Q: The target is carbon monoxide dehydrogenase from Alphaproteobacteria, possibly one domain of it, and the binder is a nanobody. Residues are numbered sequentially along each chain.
Target sequence: MKIEGEFEVEAPRSEVWDRIRDPQVMGACIPGCEAVEQVDDMAYRANISVKVGPIKARFNLLVEVLEERPEHTILSRTSGEEGTRASVVTSDNVVRLCDTDSGGTRVDYAADVSVTGRLGKFGLGIFRKKADQLAAQFVENFRARLGVTA
Starting nanobody, the first parent sequence: DVQLVESGGGLVQAGGSLRVSCAASGRTLDEYTMGWFRQAPGKEREFVAAIHWYFGSTYYADSVKGRFTISRDSAKNTVYLQMNSLKPEDTAVYYCAAKEWIGGDWVTDPDDADYWGQGTQVTVSS

Modelled complex:
């Protein structure tokens, strides 16, 4: 399941880069994120709880930054489990920053998410709608932390 | 700029196998999806298969799933399409293409591709 989107912020690309790379900022913007722990320079763990109708899911995720082009691109991989191996989650992710004509930044993102096990049995349609809602909430939270949309 | 050069096309009997290659040069492809399209006489260009260069994730048209395999060799900057169990309807010019992974839907709109090769002919006789 590929999740992608774009948004703009009224901040320089260097400022957006510094914020989007900070695991604490990212954790604060992700709905349901309960904890973020940096494991090393290029990896962090996140515990995330979400609810999709009657389904409650807790994820223990490892995010690995595989490559960076400063102020331009982040390539990362997310892996982990929901429950005690009840579901397995993997995602290949790309984030790209571009300047806007007004001196701000456009953020383009894509994630190719795979879920197997308990949650994988519910089909993609249920999770796509929730993933889109979480992405929209993340964007709103991220803009608020940059202080440009208030 | 990216330059794409296909090779390996030819004539093969139905049920046979063929591998086509696409050598890429010019720039790093880490943010690109590489892919194959084909165009039969009198038909529009259609998506066949794609692979994300960095992650290795693969995608196939329903008509080729289970018969075709896309792969890459990072050391050679080359993408391969292994075509097995070939049918006469697989006869086409096969084009290599590259597209930035973010944005666009080149499956339904081939014009979203950023770079194209010149094509290699694959002919499957009955």
């Amino acid at each position: 399941m590929k999740i992608e989107g774009e948004f703009e912020v009224e901040a320089p690309r260097s400022e957006v880069w510094d914020r989007i790379r900070d695991p604490q900022v990212m954790g604060a913007c992700i709905p349901g994120c309960e904890a973020v722990e940096q494991v090393d320079d290029m990896a962090y763990r996140a515990n995330i709880s979400v609810k999709v109708g009657p389904i409650k899911a807790r994820f223990n995720l490892l995010v690995e930054v595989l490559e960076e082009r400063p102020e331009h691109t982040i390539l990362s991989r997310t892996s982990g489990e929901e429950g005690t191996r009840a579901s397995v989650v993997t995602s290949d992710n790309v984030v790209r920053l571009c300047d806007t004509d007004s001196g701000g930044t456009r953020v383009d993102y894509a994630a190719d998410v795979s879920v197997t096990g308990r949650l994988g049995k519910f089909g993609l349609g249920i999770f796509r709608k929730k993933a889109d809602q979480l992405a929209a909430q993340f964007v709103e939270n991220f803009r608020a932390r940059l202080g440009v949309t208030a | 700029d990216v330059q794409l050069v296909e090779s390996g096309g030819g004539l093969v009997q139905a049920g046979g196998s063929l591998r086509v290659s696409c050598a890429a040069s010019g720039r790093t492809l880490d943010e690109y999806t590489m892919g194959w399209f084909r165009q039969a006489p009198g038909k529009e260009r259609e998506f066949v298969a794609a692979i994300h260069w960095y992650f290795g994730s693969t995608y196939y048209a329903d008509s080729v799933k289970g018969r075709f395999t896309i792969s890459r060799d990072s050391a050679k900057n080359t993408v391969y399409l292994q075509m097995n169990s070939l049918k006469p309807e697989d006869t086409a010019v096969y084009y290599c293409a590259a597209k930035e992974w973010i944005g666009g839907d080149w499956v339904t709109d081939p014009d979203d591709a950023d770079y194209w090769g010149q094509g290699t002919q694959v002919t499957v006789s009955s």
Every structure and every binding outcome discussed here is computed by a model, not measured in a laboratory.

Q: The first step is F55Y + E100K. In the parent sequence, binder F55 packs against target residues L66, L75, S76, D92, N93 and V94, while binder E100 forms a salt bridge with target R96. Is this variant predicted to bind the target more or less avidly than the parent sequence?

A: Less avidly, by the prediction, so the parent sequence stays as it is. The model doesn't place the variant reliably, so its new contacts can't be read. A likely factor is charge: K100 would bring a positive side chain to a spot where E100 had paired with the positive R96. The share due to F55Y can't be separated.

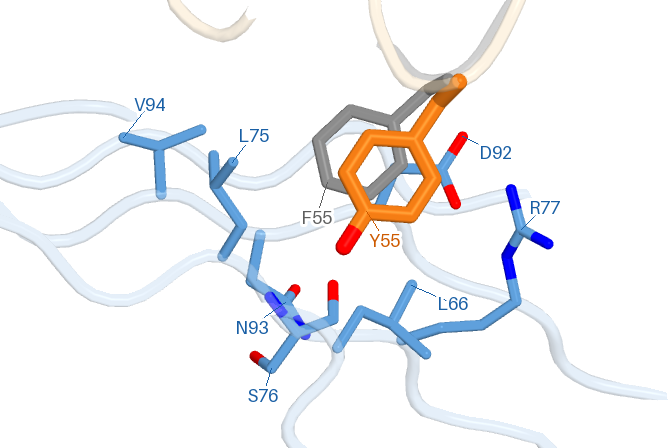
F55Y, with the old side chain in gray, the new one in orange and target residues including L66, L75, D92 and V94 in blue, laid onto the earlier design's pose. Only one of the repeated predictions is pictured each time, with dashes for its possible hydrogen bonds; the text follows the consensus of the predictions, so the two can differ.

Q: The next step is Y54G + F55Y. Binder Y54 packs on target L66, E67 and L75, and its side chain hydrogen-bonds to the backbone of L66. F55 has the contacts already described. Does the variant outperform the parent sequence in predicted binding?

A: No, it is predicted to underperform, and the parent sequence is unchanged. Again the modelled pose is too uncertain to give new contacts. Glycine has no side chain to replace what Y54 offered, which probably hurts, though F55Y changed at the same time.

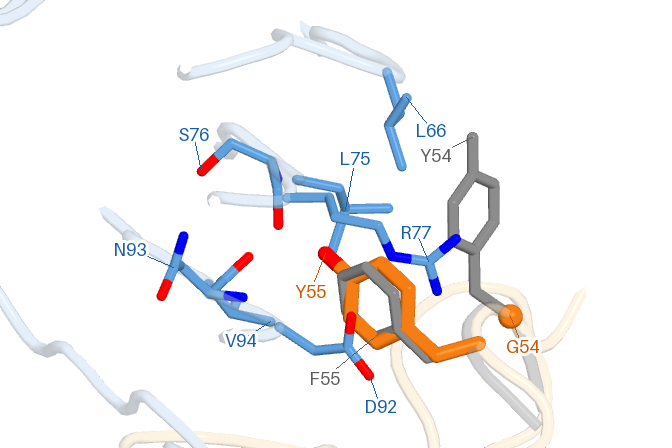
Y54G and F55Y laid onto the earlier design's pose, near target residues L66, L75, D92 and V94.

Q: Consider Y54F + S57K. Y54 has the contacts just given, and binder S57 hydrogen-bonds to target D92. Does the pair raise, lower or preserve predicted binding?

A: It raises it, and both mutations carry forward into a new parent sequence. F54 still packs on L66, E67 and L75 but loses the hydrogen bond to the backbone of L66. K57 now forms a salt bridge with target D112. Elsewhere, binder W101 gains packing on target A110 and A111, and the backbone of binder G104 hydrogen-bonds to target K2. The likeliest help is the lysine's positive charge meeting an acidic residue, but the two mutations weren't separated.

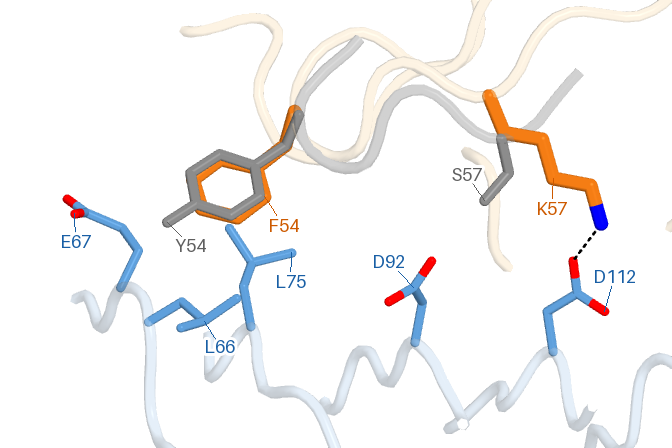
Y54F and S57K beside target residues L66, E67, L75, D92 and D112.

Q: On that parent, the step is E31I + H52R. Binder E31 hydrogen-bonds to target T73 and packs on it, while binder H52 has no steady contact with the target. Is the variant predicted to be an improvement on the parent sequence?

A: Yes, an improvement in the predicted ranking, and both mutations are kept. I31 packs on target V94 and R96, and R52 forms a salt bridge with D112, the same acidic residue that K57 engages. There are losses too: binder D30 gives up its salt bridge with target R69, and W101 no longer packs on K2. A second positive side chain at D112 may outweigh them, though I31 could also contribute.

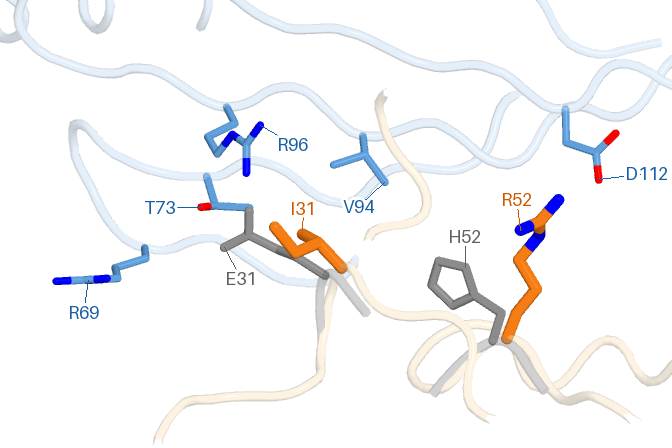
E31I and H52R beside target residues R69, T73, V94, R96 and D112.

Q: Now R52H + G104L. R52 has its salt bridge with D112, and the backbone of G104 hydrogen-bonds to K2. Is the variant predicted to bind more avidly than the parent sequence, or less?

A: Less avidly, according to the prediction, so R52 and G104 stay. The modelled pose shifts. H52 has no lasting contact, and L104 makes only slight contact with K2. W101 picks up packing on target R96, D108 and Y109 but loses its backbone hydrogen bond to K2, while I31 loses R96 and F55 loses S76. Losing the arginine's charge pairing with D112 is a plausible cause, with G104L a possible second one.

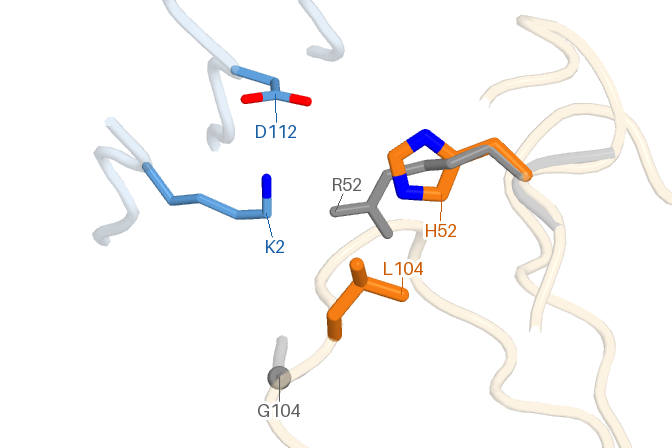
R52H and G104L near target residues K2 and D112, with the old binder laid onto the new pose.

Q: The next step is E100D + W101F. E100 holds its salt bridge with R96. W101 makes a backbone hydrogen bond to K2 and packs on target D92, N93, V94 and D112. Does the variant outperform the parent sequence in the predictions?

A: Yes, it is predicted to outperform, and both mutations carry forward. D100 keeps the salt bridge with R96. F101 keeps the backbone hydrogen bond to K2, but its packing moves to V94, R96, D108, Y109 and A110. The backbone of binder G103 now hydrogen-bonds to K2, while G104 loses that bond and binder I102 loses its packing on V94. Phenylalanine is smaller than tryptophan yet still aromatic, which may suit this patch better; the effect of E100D isn't isolated.

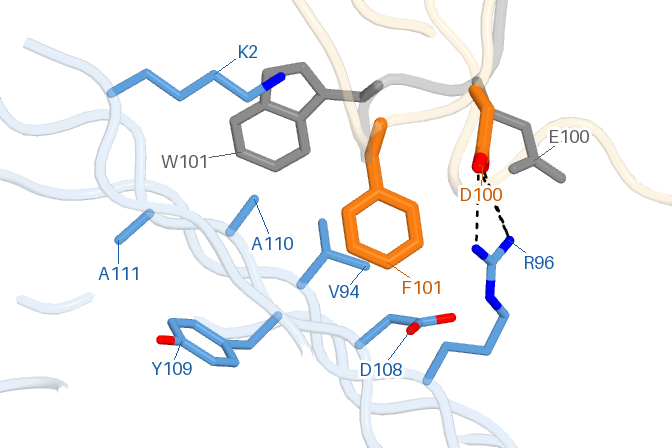
E100D and W101F beside target residues K2, V94, R96, D108, Y109, A110 and A111.

Q: Consider Y59G + G103N on this new parent. Binder Y59 hydrogen-bonds to D112, and the backbone of G103 hydrogen-bonds to target K2 and E4. Does predicted binding rise, fall or hold?

A: It falls, and by a large margin, so the parent sequence stands. G59 has no steady contact. N103 makes only slight contact with E4 and R96, without the backbone hydrogen bonds of G103, and F101 loses its packing on Y109. Glycine removes the side chain that reached D112, and asparagine adds bulk where there was none; either could be responsible.

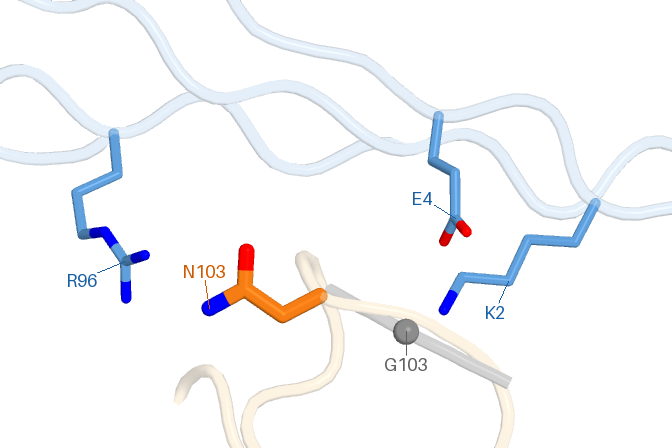
G103N near target residues K2, E4 and R96.

Q: The step is F101Q + G103Y. F101 has its backbone hydrogen bond to K2 and its packing on V94, R96, D108, Y109 and A110, and G103 has its backbone bonds to K2 and E4. Is this variant predicted to be an improvement on the parent sequence?

A: No, a large step backward by prediction, and neither mutation is kept. The model gives no dependable placement for either new side chain. Glutamine is polar and lacks an aromatic ring, so it probably replaces F101 poorly, while tyrosine is far bulkier than glycine. The two effects can't be told apart.

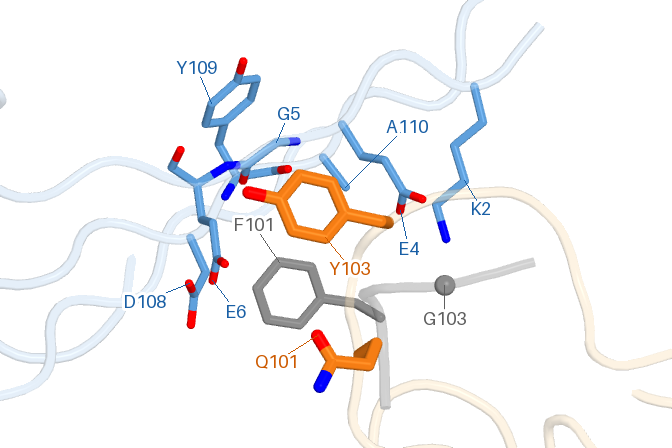
F101Q and G103Y laid onto the earlier design's pose, near target residues K2, E4, D108, Y109 and A110.

Q: Next is F55G + G103F. In the current parent, F55 packs on L75, S76 and D92, and G103 is as before. Is the variant predicted to bind the target less or more avidly than the parent sequence?

A: Far less avidly, in the model's ranking, and the parent sequence is unchanged. The new contacts can't be read with any confidence. The pair takes an aromatic ring away from position 55 and puts one at 103, so lost packing and added bulk are both reasonable suspects.

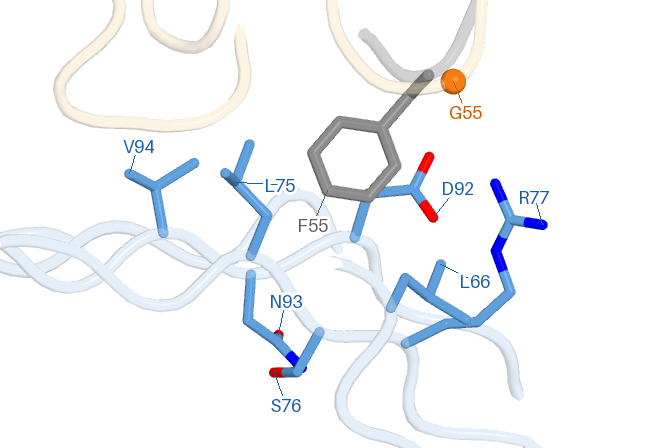
F55G laid onto the earlier design's pose, near target residues L66, L75, S76, D92 and V94.

Q: The step is F101L + I102V. F101 has the contacts given above, and I102 packs on D108. Does this variant outperform the parent sequence in predicted binding?

A: No, it is predicted to underperform badly, so F101 and I102 stay. The pose is again uncertain. Both replacements are nonpolar, so greasiness alone doesn't seem to be enough. Leucine's lack of an aromatic ring is one likely reason, but the slightly smaller valine came with it.

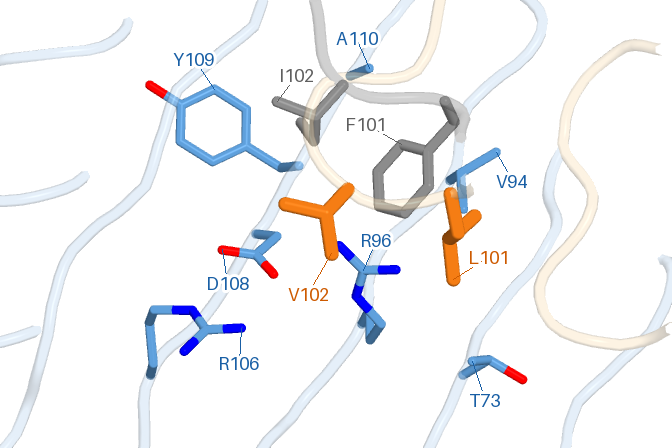
F101L and I102V laid onto the earlier design's pose, near target residues V94, R96, D108, Y109 and A110.

Q: Consider F55K + Y59R. F55 packs on L75, S76 and D92, and Y59 hydrogen-bonds to D112. Does the pair raise, lower or preserve predicted binding?

A: It lowers it sharply, and the parent sequence remains. On paper, more positive charge near D92 and D112 might look attractive, but the model settles on no reliable pose. Lysine lacks the aromatic surface of F55, which may matter more than its charge. The contacts don't explain what R59 does.

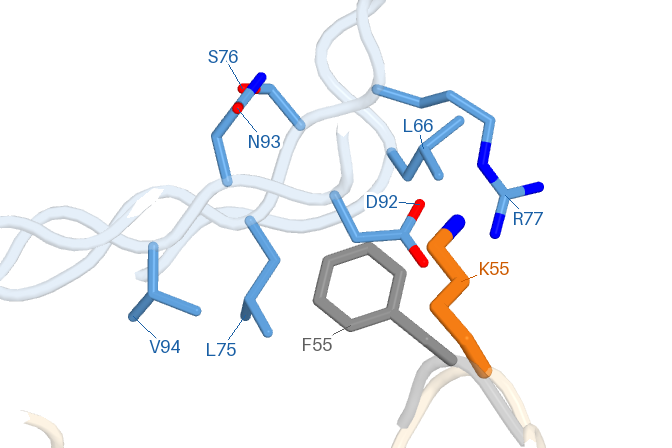
F55K laid onto the earlier design's pose, near target residues L66, L75, S76, D92 and V94.

Q: The step is K57T + F101Y. K57 has its salt bridge with D112, and F101 has its backbone hydrogen bond to K2 and its packing on V94, R96, D108, Y109 and A110. Is the variant predicted to improve on the parent sequence?

A: No, it is predicted to be a large step backward, and both mutations are dropped. T57 makes only slight contact with D92. Y101 keeps the backbone hydrogen bond to K2 and adds a side-chain hydrogen bond to the backbone of D92, but it packs only on V94 and A110. I102 gains V94, R96 and Y109, while G103 loses its bond to K2. The missing lysine charge opposite D112 is a likely part of the cause, and new contacts elsewhere don't make up for it.

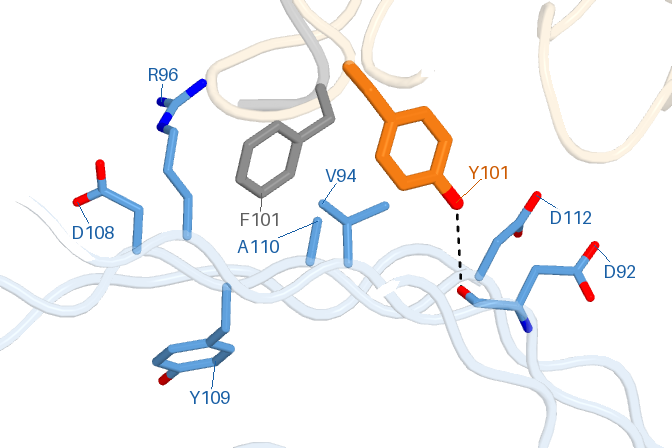
F101Y beside target residues D92, V94, R96, D108, Y109, A110 and D112.

Q: Now F55Y + F101L, which replaces two phenylalanines with the contacts already described: L75, S76 and D92 for F55, and the K2 bond and wider packing for F101. Is predicted binding more or less avid than the parent's?

A: Much less avid, by prediction, and the parent sequence holds. No trustworthy pose emerges. Tyrosine keeps a ring but adds a polar hydroxyl, whereas leucine stays nonpolar but loses the ring. Each may fall short of phenylalanine, though this step can't say which matters more.

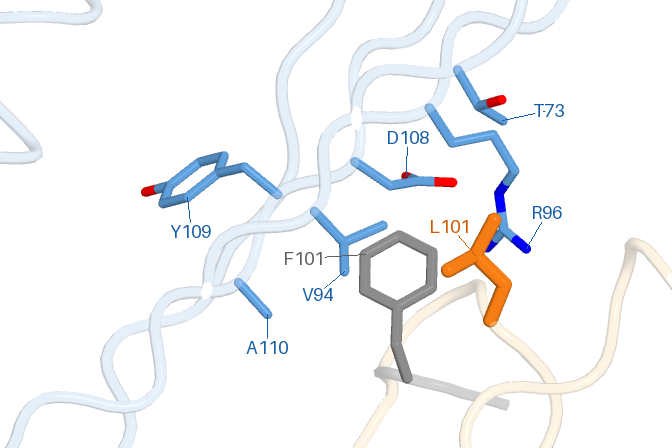
F101L laid onto the earlier design's pose, near target residues V94, R96, D108, Y109 and A110.

Q: The step is F54I + F55Y. F54 packs on L66, E67 and L75, and F55 sits beside it with its own contacts. Does this variant outperform the parent sequence in the predictions?

A: No, it is predicted to underperform by a wide margin, so both phenylalanines stay. The new contacts are too uncertain to describe. Isoleucine is nonpolar but not aromatic, so a lost ring at position 54 may contribute, alongside the hydroxyl added at 55.

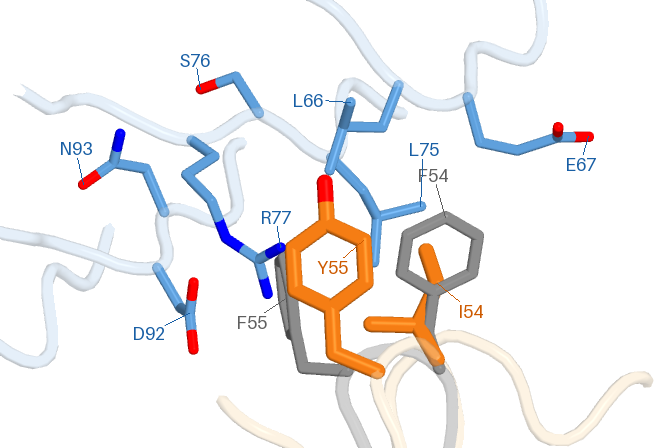
F54I and F55Y laid onto the earlier design's pose, near target residues L66, E67, L75, S76 and D92.

Q: Consider F55S + G103A. F55 packs on L75, S76 and D92, and the backbone of G103 hydrogen-bonds to K2 and E4. Does predicted binding go up, go down or stay level?

A: It goes down, and far, so the parent sequence is unchanged. The model is unsure of the pose. Serine is small and polar, a poor match for the packing of F55, and that is the simplest explanation. Alanine adds only a methyl group at 103, and whether that does harm by itself is unknown.

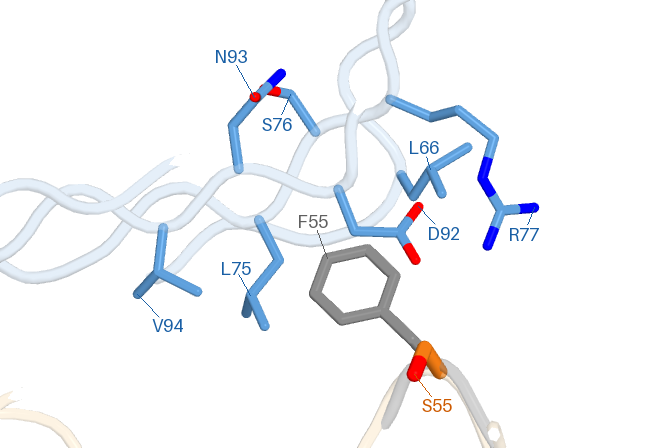
F55S laid onto the earlier design's pose, near target residues L66, L75, S76, D92 and V94.

Q: The step is R52S + Y59W. Both old side chains engage D112, R52 through a salt bridge and Y59 through a hydrogen bond. Is the variant predicted to be an improvement on the parent sequence?

A: No, a large step backward in the predicted ranking, and R52 and Y59 are retained. Neither S52 nor W59 finds a steady contact. G104 gains a backbone hydrogen bond to E4, but G103 loses its bond to K2 and I31 loses V94; D30 also no longer lies close to the like-charged target E67. The probable cause is two partners of D112 lost together.

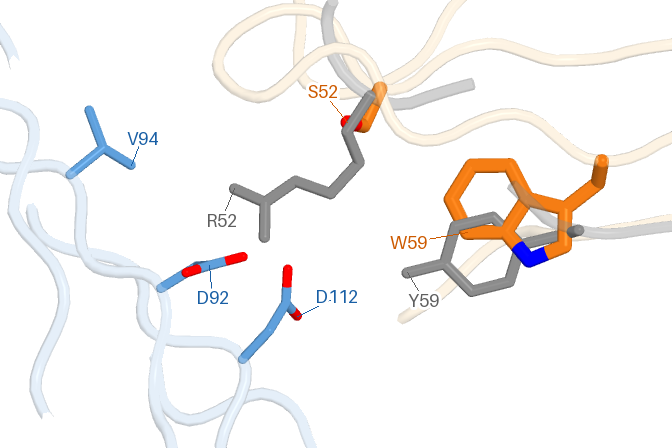
R52S and Y59W near target residues D92, V94 and D112.

Q: Next is I31F + G103L. I31 packs on V94 and R96, and G103 has its backbone bonds to K2 and E4. Is the variant predicted to bind less or more avidly than the parent sequence?

A: Far less avidly, the model predicts, and neither mutation is kept. F31 packs on T73, L75 and V94, so it is hardly idle, but L103 makes only slight contact with R96. F101 loses D108 and Y109, and D30 is no longer near E67. Both replacements are larger than the originals, and the extra bulk at 103 may disturb the neighboring F101.

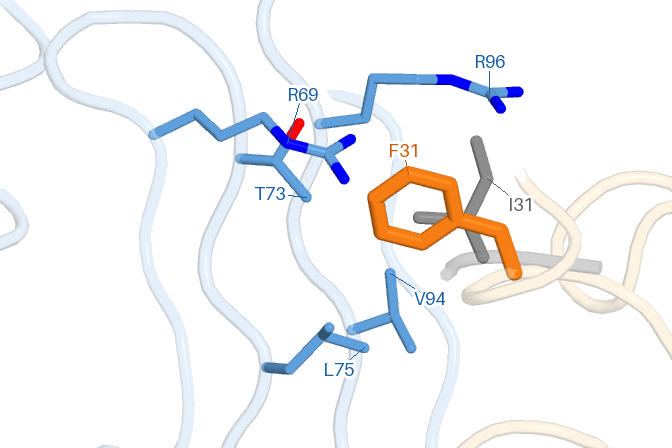
I31F beside target residues R69, T73, L75, V94 and R96.

Q: The step is R52S + F55T. R52 holds its salt bridge with D112, and F55 packs on L75, S76 and D92. Does the variant outperform the parent sequence in predicted binding?

A: No, it is predicted to underperform heavily, and the parent sequence stands. The modelled placement is unreliable. Serine can't supply arginine's positive charge, and threonine can't supply an aromatic ring, so both losses probably count.

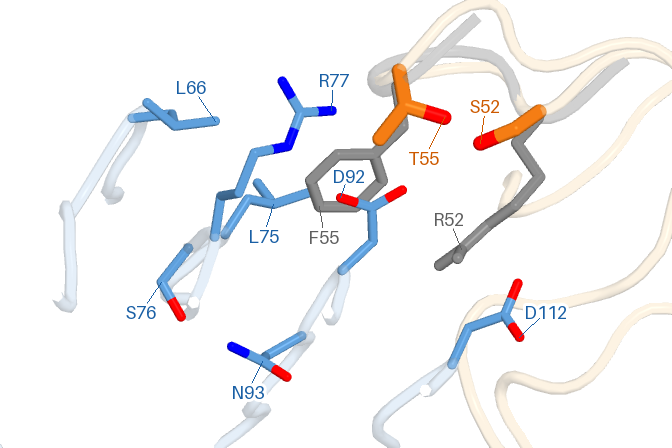
R52S and F55T laid onto the earlier design's pose, near target residues L66, L75, S76, D92 and D112.

Q: Which sequence comes out best overall?

A: The parent sequence from the E100D + W101F step, which also carries Y54F, S57K, E31I and H52R. It is predicted to rank far better than the starting nanobody, with a confidently modelled interface.
Best design: DVQLVESGGGLVQAGGSLRVSCAASGRTLDIYTMGWFRQAPGKEREFVAAIRWFFGKTYYADSVKGRFTISRDSAKNTVYLQMNSLKPEDTAVYYCAAKDFIGGDWVTDPDDADYWGQGTQVTVSS

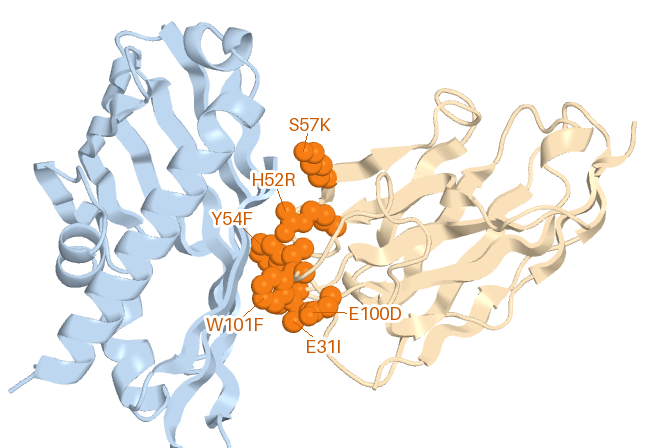
The whole final complex, with the target in pale blue, the binder in pale orange and the side chains that differ from the start as orange spheres.

Q: What does this target want from a binder?

A: The predictions favor positive charge facing target D112. R52 and K57 both form salt bridges there, and Y59 adds a hydrogen bond. Every replacement tried at these positions in the improved designs ranks worse, though always with a second mutation alongside.

They also favor phenylalanine at 54, 55 and 101. F54 and F55 cover the area around L66, L75 and D92, and F101 covers V94 through A110. Polar, small, charged or non-aromatic substitutes fare poorly, and so does tyrosine at 55 and 101. Since no swap was tested alone, the case rests on repetition, not on isolated proof.

At position 100, a negative side chain suits R96: aspartate and glutamate both pair with it, while the step with lysine ranks worse. At 31, isoleucine appears in the best design, and the step with phenylalanine there fares badly.

Glycine at 103 looks worth keeping. Its backbone bonds to K2 and E4, and steps that put alanine, asparagine, leucine, phenylalanine or tyrosine there all rank far worse, each with a partner mutation that may share the blame.

The things to avoid, then, are removing the positive charges near D112, trading away the phenylalanines, reversing the charge at 100 and adding a side chain at 103.